# Substitutions in a nanobody against a blue copper domain protein

The target was a blue (type 1) copper domain-containing protein from Bacteroidota.

Target sequence: MVVEETPAVEEVVMDETPVTEIIKLEEVEGAFTTTELNLKPGTYSFEVTNNGIDHEVAFVLAPNKEDIQESDFIADAMLTKTIKDGETASSKVPVTLEKGEYVYFCPLNNTPKYKLIVE

Starting nanobody, numbered sequentially rather than by an antibody scheme: QVQLVESGGGMVQPGGSLRLSCAASGFVFEFKDMSWVRRAPGKGPEWVSYISPNGSNTIYADSVKGRFTISRDNAKNTLYLQMNSLKPEDTALYYCARHKEWLGPELDYWGQGTQVTVSS

Predicted complex (target, then binder):
């Protein structure tokens, strides 16, 4: 006869396991090939590929504001490394984005700032 | 408030080794290519070594090639210089320096330096 154990821990595990969506982006000389992003609030990882740029490139996500400073950069979204031609890297940590406007750009590639809208 | 703080210098006999460190703060370290520069007594600055932002490209002055190794740990915001087979002519104040622009030759910030003295 198997003796039934005491009930498991009372704690309720919320069914809120984060679903991380992968946003795939590609940099070419002076630009991202995707020029605007429209997202819902949620958790994202940015996967960036260097396509044909003969130096290292990066990825910056920041709030859409005037005079963006390095202190405004969303550190979690920055890639695990800068990437050479033909390499791909992803955000250091998945990023939870709330409703609002952001920009993304690469300062190492002199890209424009592109809108990322969360609504 | 860019700060670069060198450490790890000291006195060592010829043939010895030292490892220099440079703690960086006040900027996004992983976006910057970096160099080591040294200044021997009575001499002007001499470039020693260069490293790219992710560390994949390194360059050395002929006088140190094969003996010195530049590296970086971007998670710790730290630049390193491993110096082996040290010679008396390596005696100098060693500076960690930041390039103003990636791919550019100009250095815009450096630390206080750390003294390396190689003598019997």

All structures and binding effects described here were predicted by computation, and none was measured.

## Step 1: N54P

The binder's N54, in CDR2, was replaced with proline. The asparagine had hydrogen-bonded to the target's T82 and, through its backbone, to the target's E56. The substitution was predicted to weaken binding greatly, and the starting design remained the running best. No reliable binding arrangement emerged, plausibly because proline has neither a polar side chain nor a backbone NH to sustain those bonds.

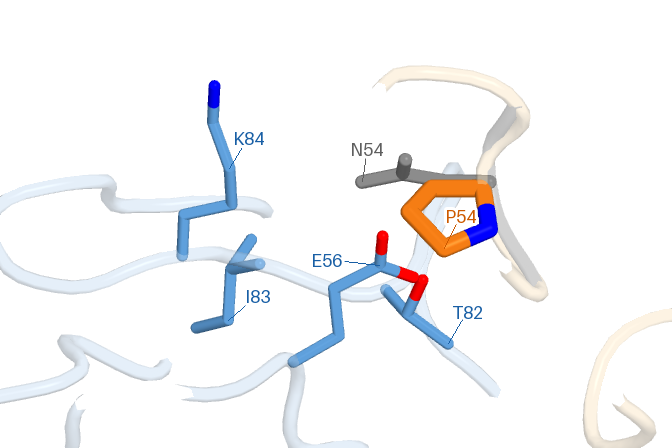
N54P overlaid on the earlier design's pose near target E56 and T82, with the old side chain gray, the new one orange and target residues blue. The close-ups each come from a single predicted structure, whose polar contacts are dashed; only those that persist from model to model count as bonds in the text.

## Step 2: F31L

In the binder's CDR1, leucine replaced F31, whose ring had rested against target A58, V60, F73, M78 and P107. This variant was expected to be a much stronger binder and became the running best.

L31 kept only the contacts with F73 and M78, but its neighbours gained new ones: binder V28 and E30 now touched target M78, and binder K32 formed a salt bridge with target E70. The smaller hydrophobic side chain may have let the whole loop settle more closely against the target.

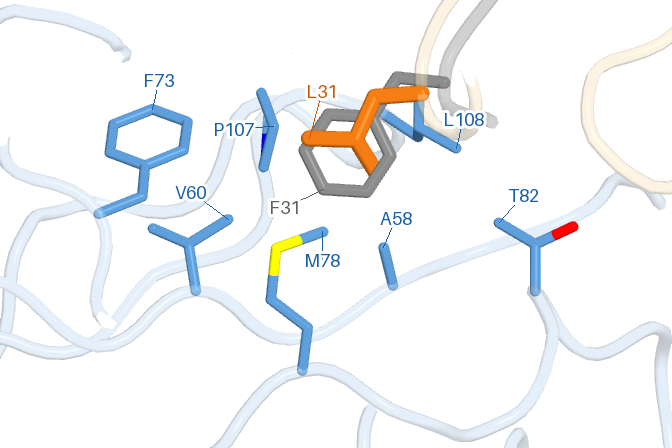
F31L beside target A58, V60, F73, M78 and P107.

## Step 3: S56N

Binder S56, which hydrogen-bonded to target E56 and lay against target K84, became asparagine. The modelled interaction got far weaker, so serine was retained. The variant could not be placed with confidence. Although asparagine can also donate hydrogen bonds, its longer side chain probably fitted poorly where a small hydroxyl had met the carboxylate.

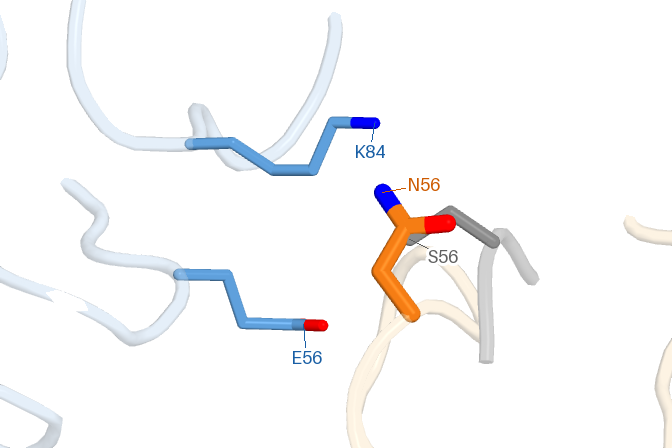
S56N with target E56 and K84.

## Step 4: S52R and N54R

Arginines replaced binder S52 and N54, both hydrogen-bonded to target E56, with N54 also bonded to target T82. The calculation strongly disfavored the pair, which was dropped. The complex was too uncertain to assign contacts. Positive charge might seem to suit a glutamate, but the added bulk probably disrupted short hydrogen bonds, and the effects of the two substitutions could not be separated.

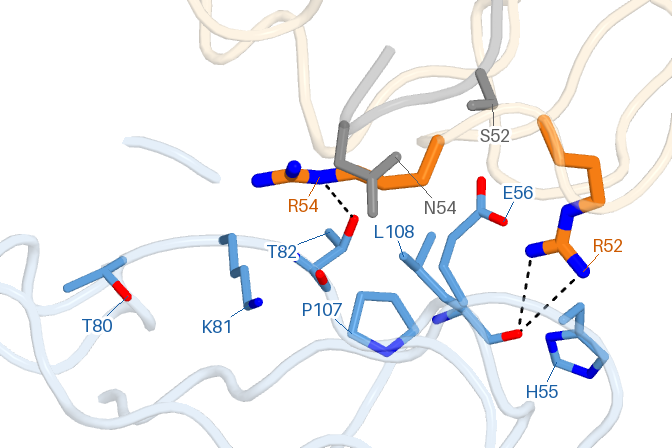
S52R and N54R near target H55, E56 and T82.

## Step 5: N54H

Histidine was next placed at binder position 54, where asparagine linked target E56 and T82. The variant was predicted to bind much more weakly and was set aside. It had no dependable pose. Hydrogen-bonding ability alone seemed insufficient here, perhaps because a ring could not reproduce the geometry of the short amide.

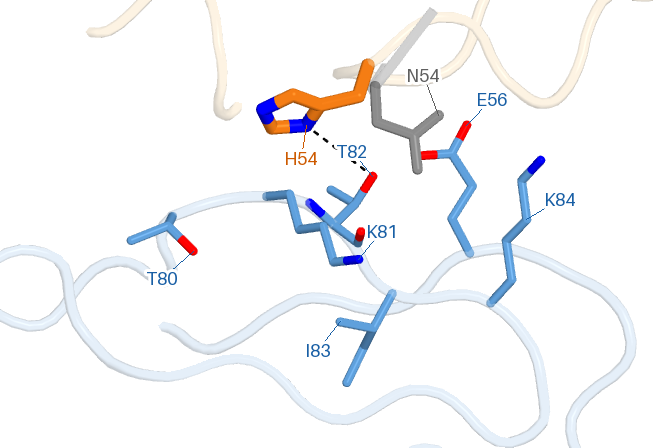
N54H among target E56, T82, I83 and K84.

## Step 6: F27Y and K32N

This step changed binder F27, which only grazed target E70, to tyrosine, and binder K32, the salt-bridge partner of E70, to asparagine. Together they were predicted to weaken binding, and neither was kept. Y27 remained marginal to the interface, while N32 made no consistent contact with the target. The lost salt bridge was the likelier cause, although neither substitution was tested alone.

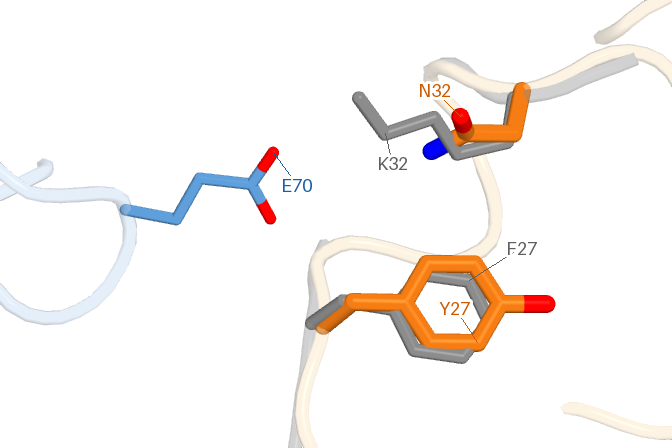
F27Y and K32N with target E70.

## Step 7: V28I and S52T

Binder V28 became isoleucine and binder S52 became threonine. The valine had touched target E70, F73 and M78, with a backbone hydrogen bond to E70, and the serine had bonded to target E56. The result was expected to be a weaker binder, leaving the running best unchanged.

The hydrogen bonds survived, and I28 still met F73 and M78 but no longer nestled against E70. Either enlarged side chain could have disturbed the fit, and this step could not distinguish between them.

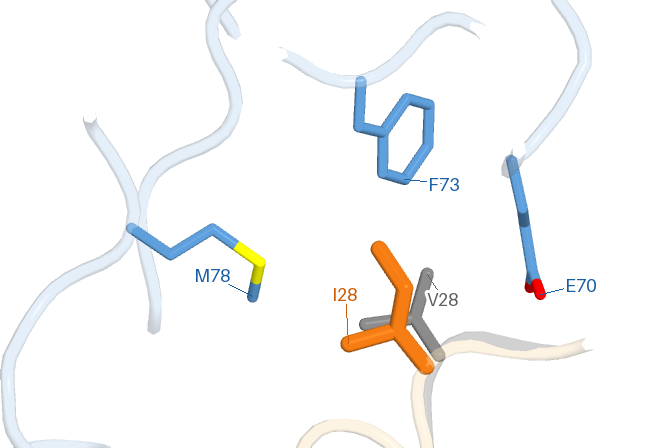
V28I against target E70, F73 and M78.

## Step 8: E30V and N54Q

Valine replaced binder E30, which touched target M78 and formed a salt bridge with target K92, while glutamine replaced binder N54, the partner of target E56 and T82. The modelled interaction became much weaker, and the pair was discarded. No trustworthy complex was obtained. Removal of the negative charge, lengthening of the amide side chain, or both may have been responsible.

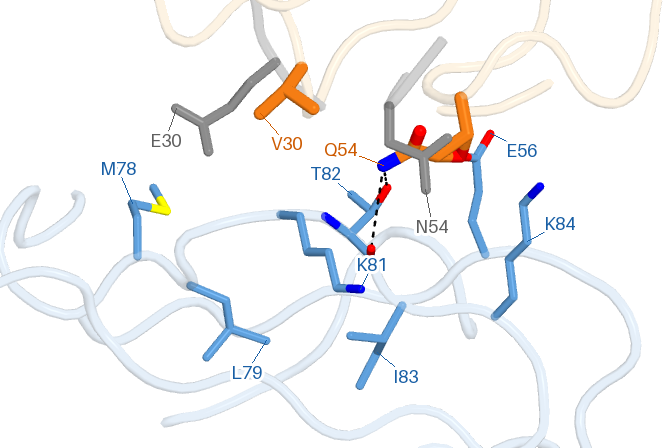
E30V and N54Q near target E56, M78 and T82.

## Step 9: K32E and P53A

Binder K32, paired with target E70, was changed to glutamate, and binder P53, which leaned on target E56, to alanine. This combination was predicted to bind far more weakly and was not carried forward. Its position on the target was uncertain. Charge reversal could have repelled E70, and losing proline could have loosened CDR2, but neither effect was isolated.

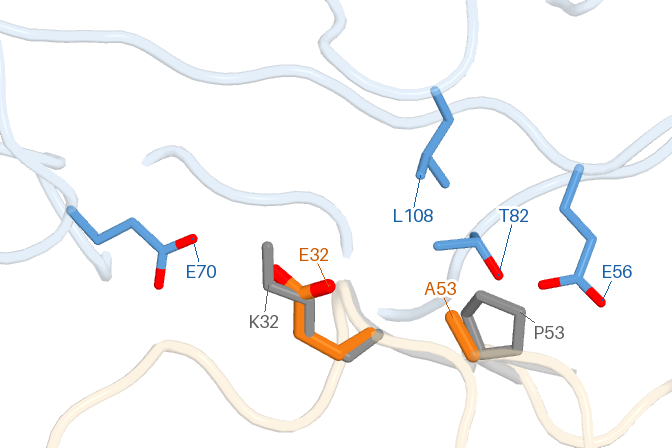
K32E and P53A superimposed on the earlier design's pose, with target E56 and E70.

## Step 10: P53Y and S56R

Tyrosine and arginine replaced binder P53 and S56, respectively. Both original residues had contacted target E56, and the serine had also touched target K84. The substitutions were predicted to weaken binding sharply, so the running best stood. With no convincing pose to inspect, crowding around E56 by either large side chain was only a possible explanation.

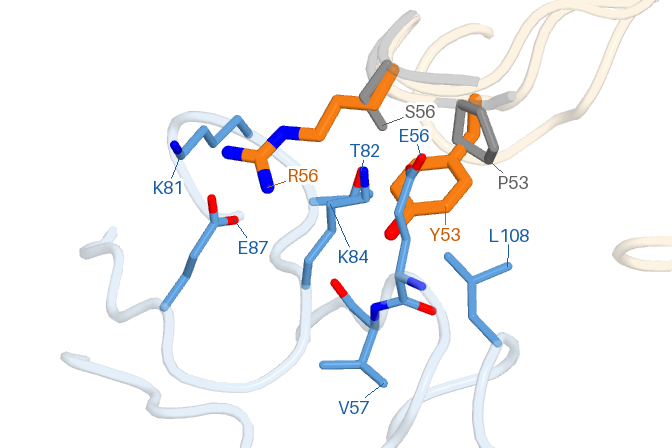
P53Y and S56R laid onto the earlier design's pose near target E56, T82 and K84.

## Step 11: V28T

Binder V28, in contact with target E70, F73 and M78, was exchanged for the similarly shaped but polar threonine. The variant was disfavored by the calculation, and valine stayed. T28 kept the backbone bond to E70 and the contact with M78, and added a side-chain hydrogen bond to E70, but lost contact with F73. The new bond apparently did not compensate for the lost nonpolar contact with the aromatic ring.

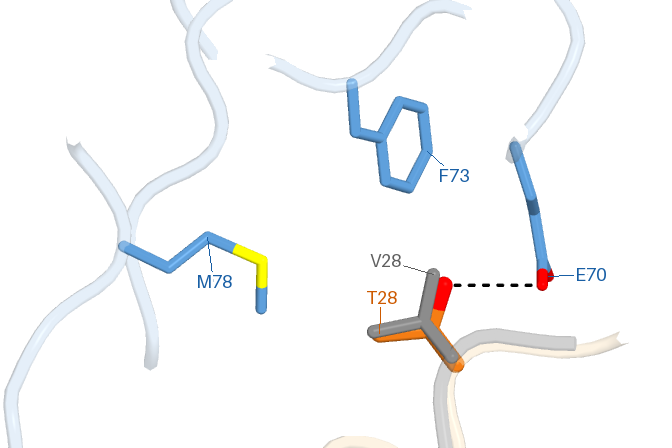
V28T with target E70, F73 and M78.

## Step 12: E30N

Asparagine replaced binder E30, which lay against target M78 and paired with target K92. The variant was expected to be a far weaker binder and was not retained. Its contacts could not be assigned reliably. Like the valine in step 8, asparagine is shorter than glutamate and uncharged, suggesting that this position needed a carboxylate able to reach K92.

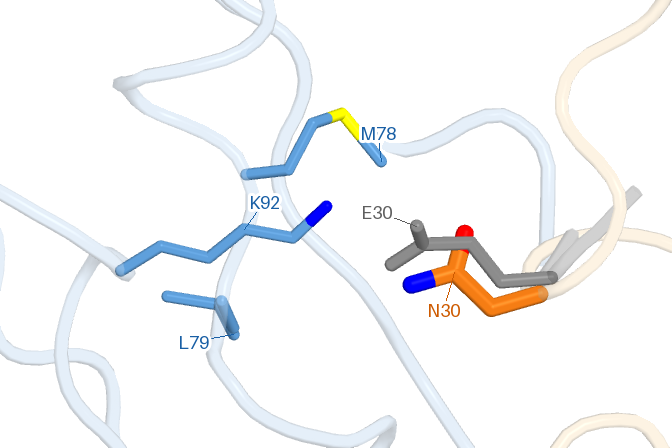
E30N beside target M78, L79 and K92.

## Step 13: S52T

Binder S52, hydrogen-bonded to target E56, was changed to threonine on its own. This variant was predicted to bind more weakly, so the running best kept serine. T52 still bonded to E56, and the contacts did not explain the decline. The result did show that the outcome of step 7 need not have come from V28I.

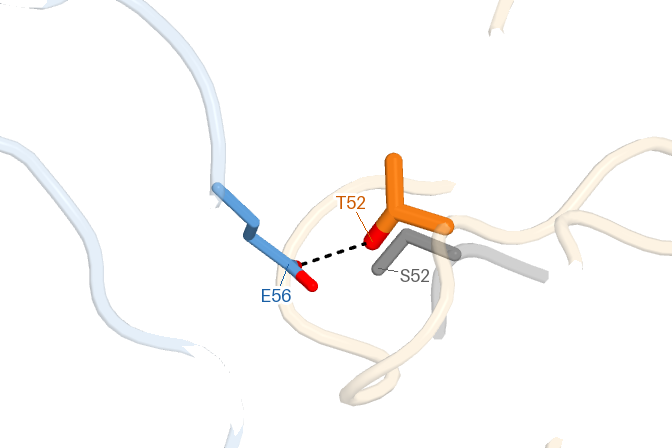
S52T next to target E56.

## Step 14: P53Y

Tyrosine alone was substituted for binder P53, which sat against target E56. The modelled interaction got much weaker, and proline was kept. No well-defined complex resulted. Since every variant lacking this proline fared poorly, its compact, rigid ring may have shaped CDR2 for the neighbouring hydrogen bonds.

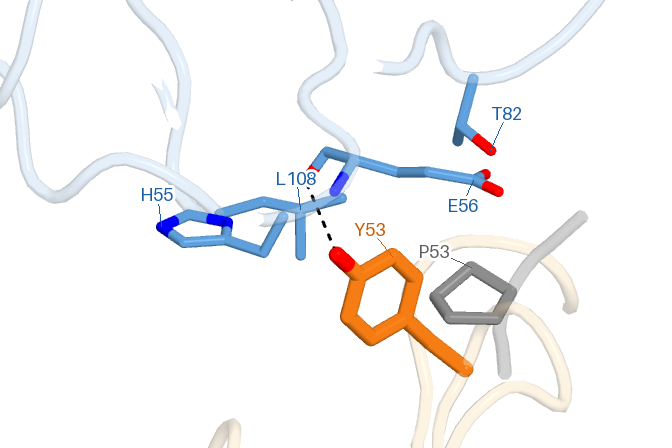
P53Y near target H55, E56, T82 and L108.

## Step 15: S52T and W102H

S52T was combined with W102H in the binder's CDR3. The serine had bonded to target E56, while the tryptophan had touched target H55 and L108 and hydrogen-bonded to the L108 backbone. The variant was predicted to bind much more tightly and became the running best, carrying both substitutions forward.

T52 preserved the bond to E56. H102 remained against H55 and L108 but exchanged the L108 hydrogen bond for bonds to H55 and the E56 backbone. Because S52T alone had been disfavored, the comparison with step 13 pointed to W102H as the source of the gain. Its smaller ring, able both to donate and to accept hydrogen bonds, probably suited this polar patch better.

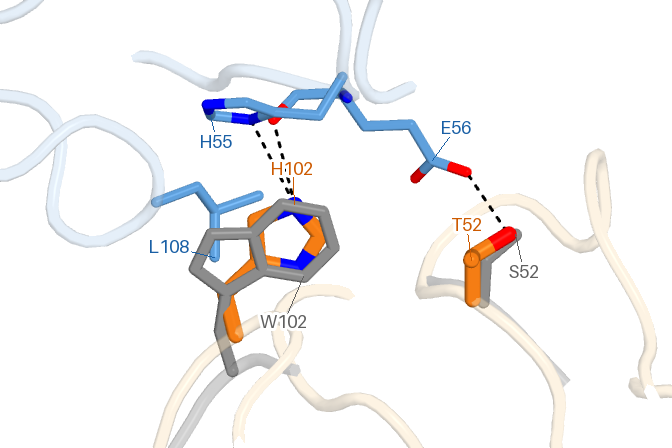
S52T and W102H with target H55, E56 and L108.

## Step 16: L103Y

Binder L103, a CDR3 residue touching target H55, became tyrosine. The substitution was predicted to weaken binding and was not adopted. Y103 also touched H55, so the contacts offered no clear reason for the difference.

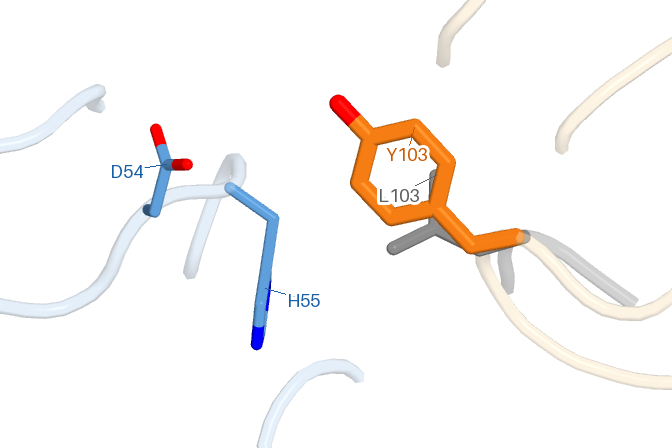
L103Y beside target D54 and H55.

## The resulting design: F31L, S52T and W102H

The best design overall came from step 15 and was expected to be a much stronger binder than the starting nanobody. Its interface was modelled with confidence.

Final sequence: QVQLVESGGGMVQPGGSLRLSCAASGFVFELKDMSWVRRAPGKGPEWVSYITPNGSNTIYADSVKGRFTISRDNAKNTLYLQMNSLKPEDTALYYCARHKEHLGPELDYWGQGTQVTVSS

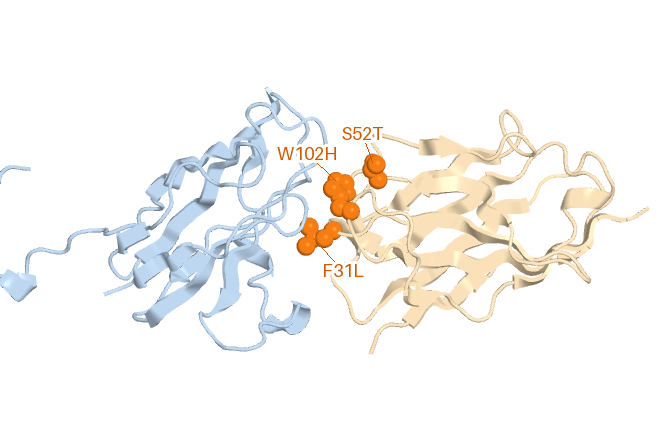
The whole final complex, with the target pale blue, the binder pale orange and side chains that differ from the start as orange spheres.

## What the predictions favored

In the binder's CDR1, the predictions favored medium-sized hydrophobic residues, V28 and L31, against target F73 and M78. Complementary charges accompanied them, with binder E30 paired to target K92 and binder K32 to target E70. Phenylalanine at 31, polar threonine at 28 and every variant that removed either charge were disfavored, although K32 was changed only alongside other residues.

In CDR2, they favored compact residues around target E56 and T82: small hydroxyl side chains at binder positions 52 and 56, proline at 53 and asparagine at 54. Every variant altered at 53, 54 or 56 was predicted to bind far more weakly, which argued against adding bulk there, even with a complementary charge. Serine outperformed threonine at 52 in the only direct comparison, and W102H was never tested with serine retained.

In CDR3, the calculation favored histidine over tryptophan at binder position 102, where it hydrogen-bonded to target H55 and the E56 backbone, and leucine over tyrosine at 103. At both positions, as at 31, the predictions favored avoiding the larger aromatic side chain.